Sequence variants of a nanobody designed against an archaeal STAS domain-containing protein

Target, a STAS domain-containing protein from Archaea: MEIEEKSVGNVEILSLNGRLDAYLSNGVERSINALIDKGSVRIVANFDGVEYISSSGLRVMLASLKRLKKVQGDIKLACLKPYVKEVFDIAGFTQLFEIYEREEEAVNSFKGKKL

Starting binder, a nanobody numbered sequentially along its chain: ELQLVESGGGLVQAGGSLTVSCAASGFTYDDSVSGWSRQAPGKERELVAGIFDEENKVYADTVKGRFTISRDNAKNTLYLQMNSLKPEDTAMYYCARVPMGPRQGRVKTYWGQGTQVTVSG

Predicted complex (target, then binder):
């Protein structure tokens, strides 16, 4: 599955698989918006299966962060492969998102906070 | 092969303004991420600003409100307008670009050689 969803406690995890092109990015946007509409405000995006990202993918991630911040939520990133991380660095995402090497670390980062 | 050339650096007084440019040659990018980074002597290179379209720009906190990143796709050129310059803005300014699109098999970041900005006073 290109997008797999699971929950750990009150944290929603989206596991992304494949090329984050315009098509997959639309799917990611719909999944995140549906989660926000249900009141899920703590999201981890796991990039372990992502080896390519387009500008459409970057736009969806930024739009999702902005929307979550409006509702006192957050989206955190995990398991970025090196070249994807480099794209995020040039785009300035390392100043906007919390980025973790492992999914568990991203999930645990929500446990110390009262949202 | 993509080549990036910065220009427009120079000496400017504190409080002044300067625009640096980054011209790209090799191929046209409609779908790319671009950015400016800077490196002062004895310091690590740091992000200044990034852009992937006119509505999606990111700035370092140290330059927000003073610097504006923009690009002209027709001229294949990236700009950084720097206002209210301070001595701590003195650095070599590098542009970077990541071409992204359906045909890209391997993503690679391209860097220019840099243009020096010196702010005195």
């Amino acid at each position: 599955m290109e997008i797999e969803e699971k929950s750990v406690g009150n944290v929603e995890i989206l596991s992304l698989n494949g090329r984050l092109d315009a098509y997959l990015s639309n799917g990611v946007e719909r999944s995140i918006n549906a989660l926000i509409d249900k009141g899920s405000v703590r999201i981890v995006a796991n990039f372990d299966g992502v080896e390519y990202i387009s500008s459409s993918g970057l736009r969806v991630m930024l739009a999702s962060l902005k929307r979550l911040k409006k509702v006192q939520g957050d989206i955190k990133l995990a398991c970025l492969k090196p070249y994807v991380k480099e794209v995020f660095d040039i785009a300035g995402f390392t100043q906007l998102f919390e980025i973790y090497e492992r999914e568990e670390e991203a999930v645990n980062s929500f446990k110390g906070k009262k949202l | 092969e993509l080549q990036l050339v910065e220009s427009g650096g120079g000496l400017v007084q504190a409080g002044g303004s300067l625009t640096v440019s980054c011209a790209a040659s090799g191929f046209t990018y409609d779908d790319s991420v671009s950015g400016w980074s800077r490196q002062a002597p004895g310091k690590e290179r740091e992000l200044v600003a990034g852009i992937f379209d006119e509505e999606n720009k990111v700035y370092a906190d140290t330059v927000k409100g003073r610097f504006t990143i923009s690009r002209d796709n027709a001229k294949n050129t990236l700009y950084l307008q720097m206002n209210s310059l301070k001595p701590e803005d003195t650095a070599m300014y590098y542009c970077a670009r990541v071409p992204m699109g359906p045909r890209q098999g391997r993503v690679k970041t391209y860097w220019g050689q840099g243009t020096q900005v010196t702010v005195s006073g």

All structures and effects described here are computational predictions, and none has been confirmed by experiment.

The G50V+V107M double mutation is predicted to reduce affinity sharply relative to the starting design, which remains the incumbent. Binder G50 in CDR2 lies at the edge of target I90 and A91, and binder V107 in CDR3 rests against target Y83. The mutant cannot be placed reliably on the target, so crowding by either larger side chain is only a possible explanation.

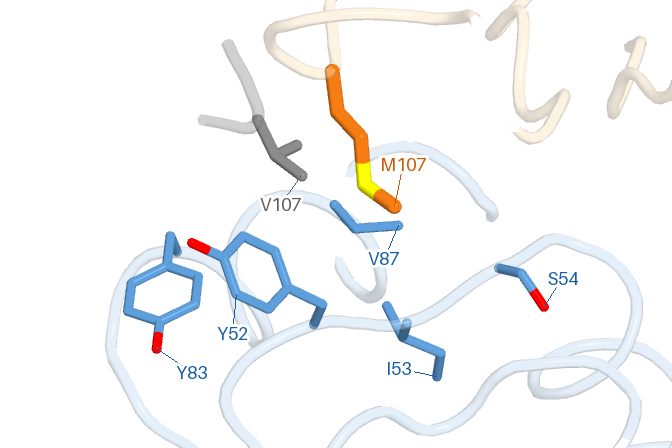
V107M near target Y52, Y83 and V87, with the old side chain in gray, the new one in orange and target residues in blue. Here and below, any dashes link polar atoms that lie close in one sampled model; the discussion ignores those that don't recur across predictions.

If the binder takes on V33D+S34Y, its engagement with the target is expected to be severely impaired. In CDR1, V33 makes hydrophobic contact with target I90 and A91, while S34 only grazes I90. No dependable complex emerges for this design. A carboxylate against nonpolar residues and a bulky ring beside them could each be costly.

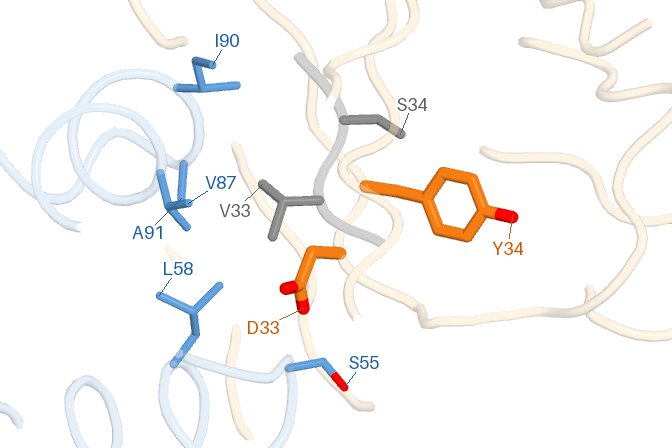
V33D+S34Y beside target V87, I90 and A91.

Once F52Y+V98F is introduced, the modeled interaction weakens greatly. Binder position 52 stays against target L58 and R59 but exchanges F93 for L62. Binder F98 reaches target Y83 and V87 as well as I90, which valine already touched. Meanwhile, binder A96 and W111 leave I90, and binder G101 loses its backbone hydrogen bond to target Y52, suggesting that the added bulk displaces neighboring parts of the interface.

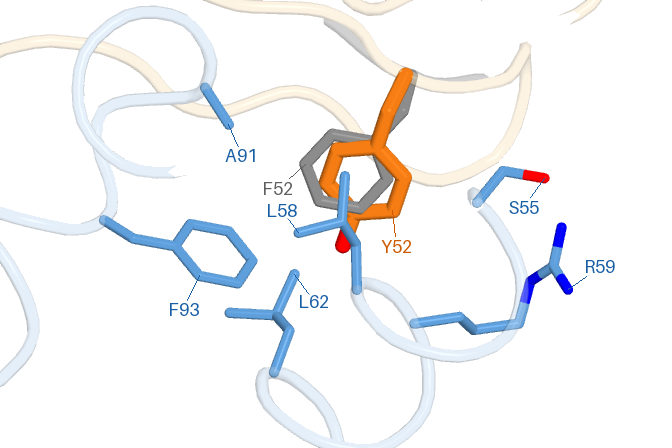
F52Y among target L58, R59, L62 and F93.

When V58Y+T109L is modeled, the complex is strongly destabilized. In the incumbent, V58 sits against target G92 and L96, and T109 hydrogen bonds to target E86 while also touching I90. Tyrosine needs more room than valine, and leucine has no hydroxyl to offer E86, but the mutant's placement is too uncertain to show which change matters.

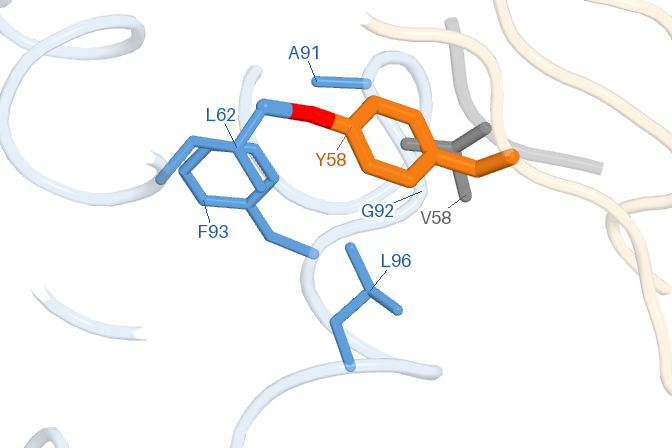
V58Y near target G92, F93 and L96.

After D31E+T109L, the predicted affinity is much lower. Binder E31 keeps the hydrogen bond to target S55 and adds a salt bridge to target R59. Binder L109 still touches target E86 and I90, but the hydrogen bond to E86 disappears, as does the contact between binder V98 and I90. The new salt bridge may be poor compensation for leaving E86 against a nonpolar side chain, although the mutations are not tested separately.

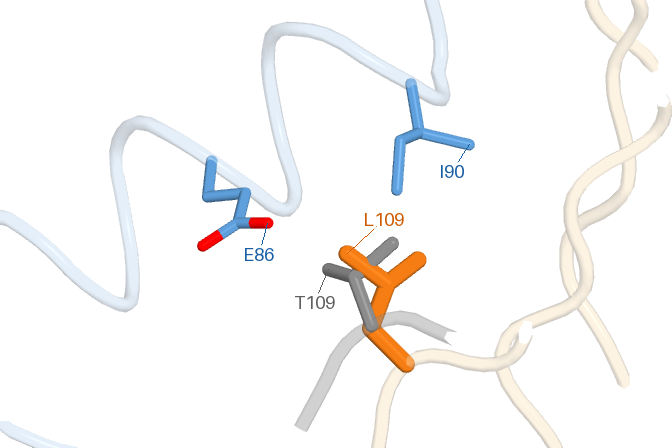
T109L beside target E86 and I90.

The D31Q+G35V pair greatly reduces computed affinity. Binder D31 originally hydrogen bonds to target S55, and binder G35 only brushes target I90. The mutations remove a charge at one site and add a branched side chain at the other. Without a trustworthy model of the resulting complex, the cause remains unresolved.

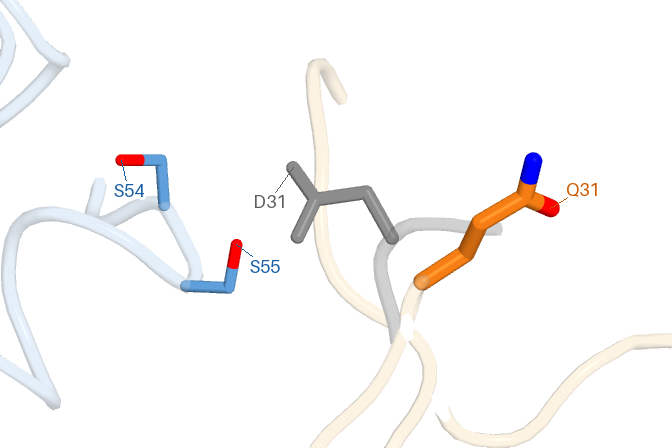
D31Q near target S54 and S55.

If the binder takes on D31L+G101T, its engagement is predicted to be impaired. Leucine cannot replace the hydrogen bond from binder D31 to target S55 and finds no consistent partner. Binder position 101 gives up its backbone hydrogen bond to target Y52 for a marginal contact, and binder M100 separates from target L58. The missing polar interactions plausibly contribute to the decline.

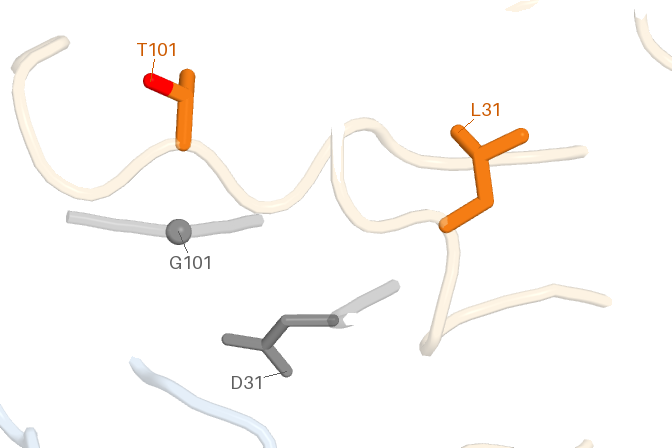
D31L+G101T with the old binder superimposed on the new pose and no target residue close enough to be drawn.

Once F52L+G101D is introduced, the predicted interaction strengthens, and this design replaces the starting sequence as the incumbent. Binder L52 retains contact with target L58 and R59 but no longer reaches F93. Binder D101 only skims target Y52, without the backbone hydrogen bond made by glycine. These contacts do not explain the gain, and neither mutation can be credited alone.

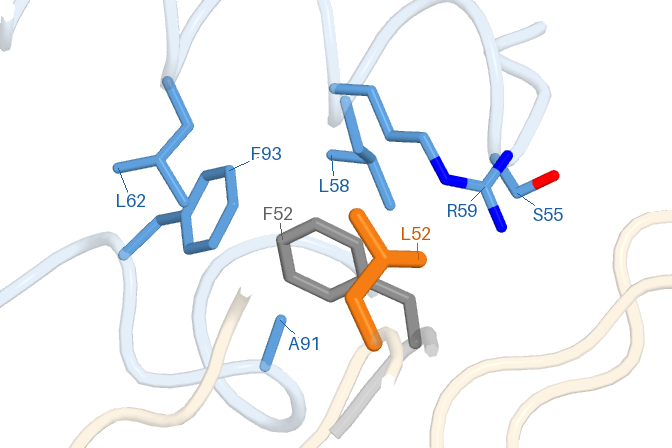
F52L among target L58, R59 and F93.

When R106V+T109S is modeled, the complex is essentially unaffected, and the mutations are not retained. Valine at binder position 106 leans on target Y83 as arginine did, so that contact appears not to require a charge. Binder S109 loses touch with target I90 but keeps the hydrogen bond to E86, consistent with the hydroxyl being the more useful part of threonine.

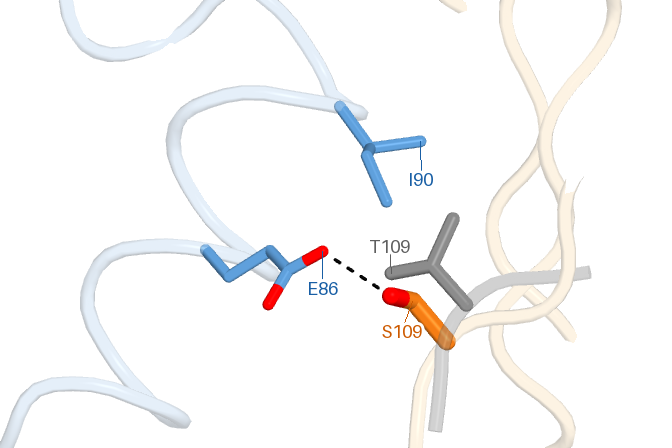
T109S beside target E86 and I90.

After V58L, the computed affinity is lower. Binder V58 fits against target G92, F93 and L96 in the incumbent, whereas leucine keeps G92 and L96 and loses F93. Both side chains are hydrophobic, so this single mutation suggests that the patch favors the compact, beta-branched shape of valine.

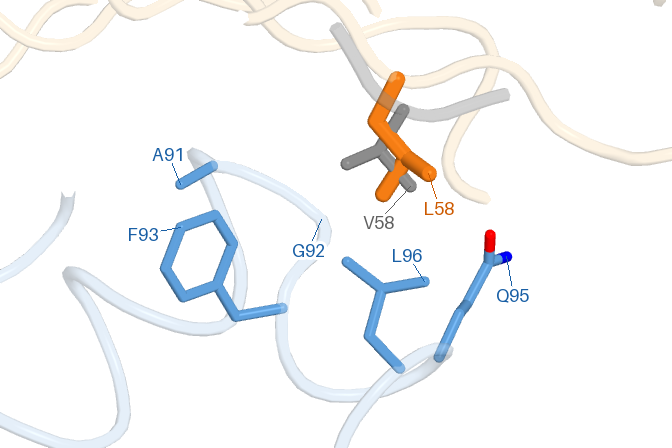
V58L against target G92, F93 and L96.

The G50A+N56F combination is approximately neutral with respect to predicted affinity, leaving the incumbent in place. Binder A50 settles against target A91, and binder F56 extends from target L62, which asparagine also touches, to L58, R59 and F93. However, binder L52 loses target L58. The aromatic ring may partly take over surface that was already covered, giving little net benefit.

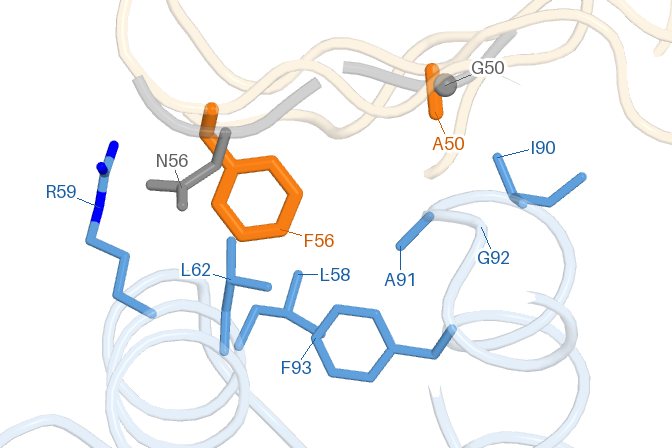
G50A+N56F near target L58, R59, L62, A91 and F93.

If the binder takes on S34V+A96V, its engagement is expected to suffer. Binder V96 meets target I90 as alanine did, while position 34 loses its faint contact with that residue. Binder W111 also comes away from I90, and binder L52 from target R59. Extra volume around I90 may alter how the target helix seats on the nanobody.

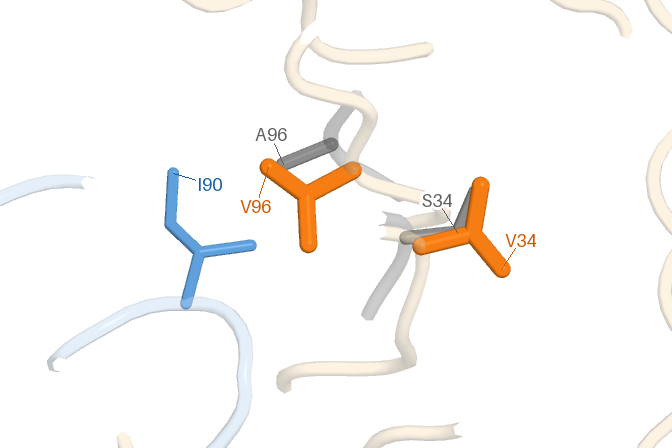
S34V+A96V around target I90.

Once G35L is introduced, the modeled interaction weakens. Leucine presses against target I90, which glycine scarcely reached, and the backbone of binder E55 gains a hydrogen bond to target K66. In exchange, binder V33 and A96 lose I90, and framework residue L47 loses target Q95. The new side chain seems to compete with the binder residues that already cradle I90.

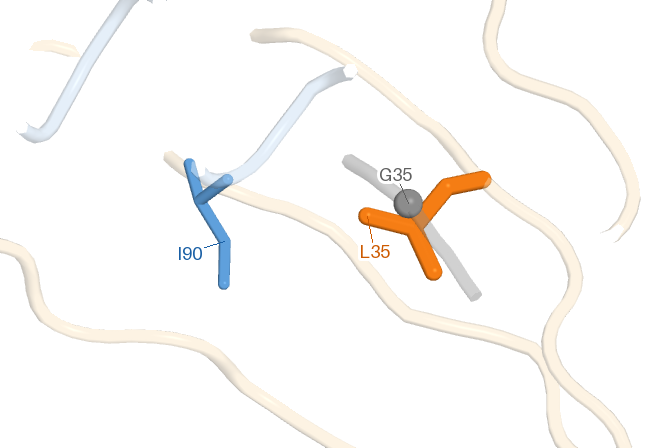
G35L next to target I90.

When S34T+V58N is modeled, the complex is destabilized. Binder T34 remains peripheral to target I90, like serine. Binder N58 hydrogen bonds to the backbone of target A91 and retains G92 and L96, but loses F93, while binder L52 parts from target R59. The loss of F93 echoes V58L and may outweigh the new hydrogen bond, though S34T could also contribute.

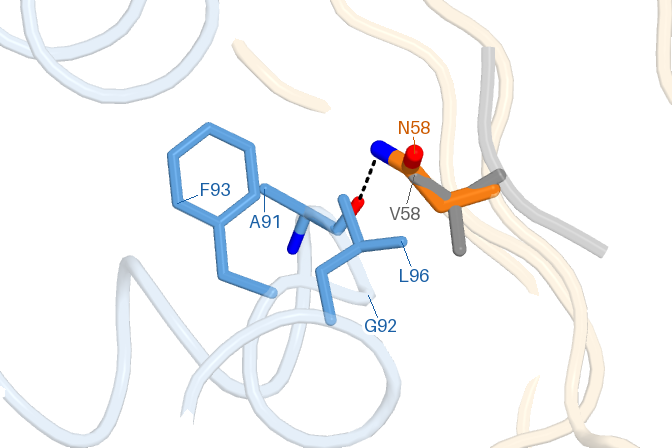
V58N near target A91, G92, F93 and L96.

After G105E+T109S, the predicted affinity is higher, and both mutations join the incumbent. Binder position 105, previously without a steady partner, forms a backbone hydrogen bond to target R19, as does binder Q104. Binder S109 keeps its bond to target E86 and releases I90. Elsewhere, the binder Y59 backbone bonds to target Q95 and binder V98 shifts from I90 to V87, while binder V33 and L52 lose target I90 and R59, respectively. Since T109S was part of a neutral pair earlier, a CDR3 adjustment driven by G105E is plausible, but no design isolates it.

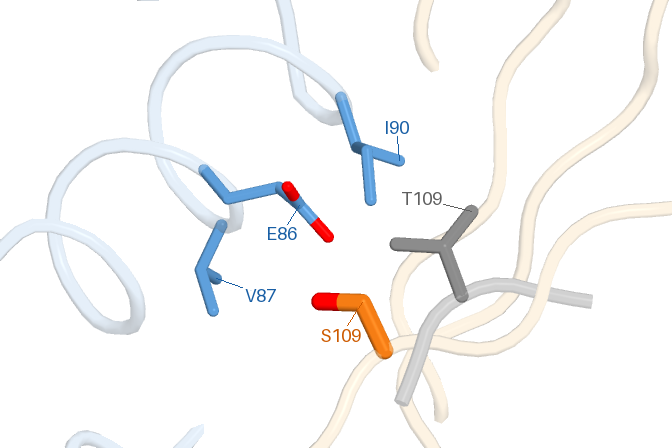
T109S with target E86, V87 and I90.

The V98A mutation enhances predicted affinity and is carried forward. Alanine maintains the contact with target V87, while binder V33 gains target V87 and I90, and binder L52 gains target S55. Binder R106 and V107 lose their interactions with target E51, and V107 also leaves target V84. A smaller side chain at 98 may let CDR1 and CDR2 settle closer, more than offsetting the losses in CDR3.

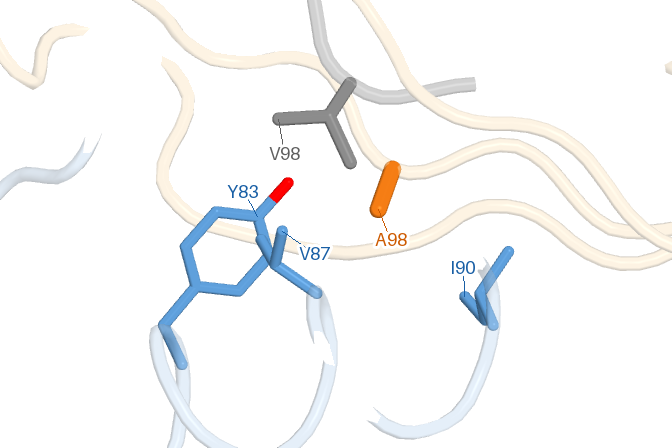
V98A beside target Y83, V87 and I90.

If the binder takes on D31L+A98F, its engagement is expected to be greatly impaired. The hydrogen bonds from binder D31 to the backbone and side chain of target S55 vanish, and leucine makes no lasting contact. Binder F98 spreads beyond target V87 to Y83, E86 and I90, but binder L52, V58 and M100 lose target S55, F93 and L58, respectively. As in F52Y+V98F, the ring appears to gain contacts at the expense of others, though its effect cannot be separated from that of D31L.

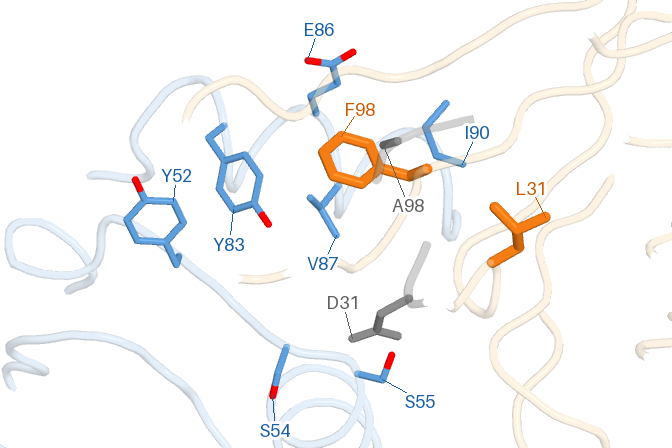
D31L+A98F near target S55, Y83, E86, V87 and I90.

Once D31I is introduced, the computed interaction weakens sharply. Isoleucine only grazes target S55, where aspartate hydrogen bonds to both backbone and side chain. This mutation isolates binder position 31 and supports the inference that its polar attachment to S55 is a major anchor.

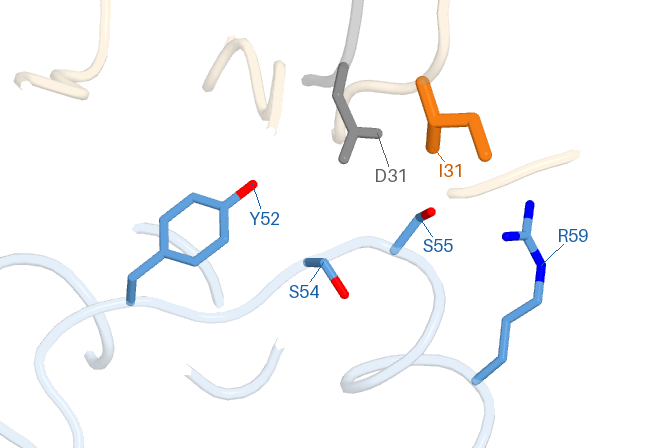
D31I near target S54, S55 and R59.

When S34G is modeled, the complex is destabilized, and the incumbent stands. Serine and glycine at this binder position both make only glancing contact with target I90 and A91, so the contacts offer no explanation. Glycine might loosen the backbone that positions neighboring V33.

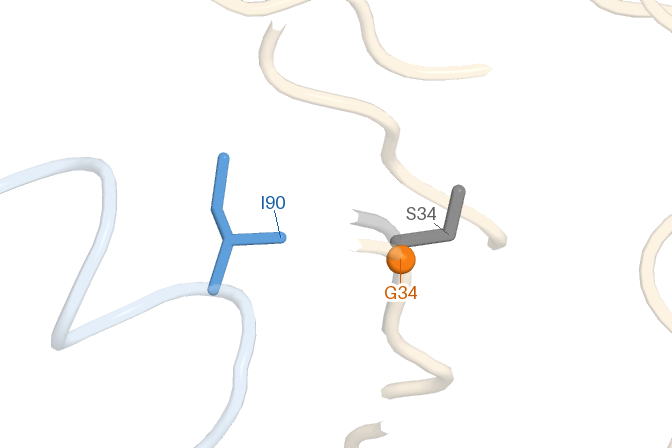
S34G beside target I90.

The best design overall carries F52L+V98A+G101D+G105E+T109S. It has a confidently modeled interface and is predicted to bind far better than the starting design.

Final sequence: ELQLVESGGGLVQAGGSLTVSCAASGFTYDDSVSGWSRQAPGKERELVAGILDEENKVYADTVKGRFTISRDNAKNTLYLQMNSLKPEDTAMYYCARAPMDPRQERVKSYWGQGTQVTVSG

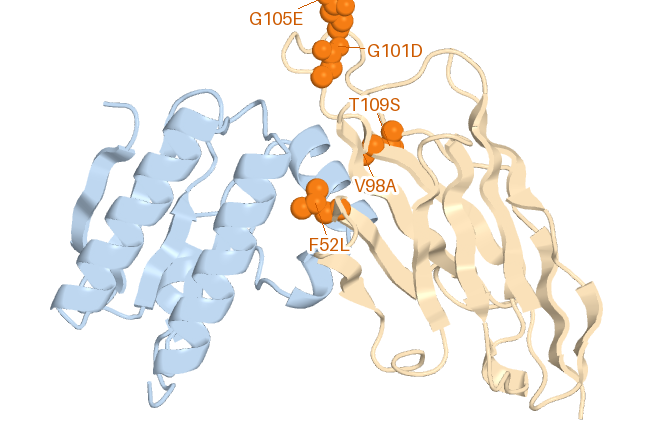
The final complex, with the target in pale blue, the binder in pale orange and side chains that differ from the start as orange spheres.

Against this target, the predictions favor compact hydrophobic side chains on the helical surface, flanked by polar anchors. Aspartate is preferred at binder position 31 for hydrogen bonding to target S55, and every design replacing it fares worse. Position 109 appears to need a hydroxyl for target E86, supplied by either serine or threonine. Binder D53 forms a salt bridge to target R59, and the CDR3 backbone bonds to target R19 and Y83, although these interactions are not tested individually.

At the hydrophobic center, binder V33, A96, A98 and W111 surround target V87, I90 and A91, with alanine preferred to valine at 98. Valine is the best residue tried at binder position 58, facing target G92, F93 and L96. Binder L52 and M100 cover target S55 and L58, and V107 rests on target Y83. The predictions also favor keeping binder S34 and G35, despite their minimal contact. They disfavor nonpolar residues at 31, leucine at 109, larger or polar residues at 58, and added bulk at 35, 96 or 98, though several of these judgments rest on paired mutations. Around target V87 and I90 in particular, leaving room for the helix is predicted to serve better than reaching for it with a larger side chain.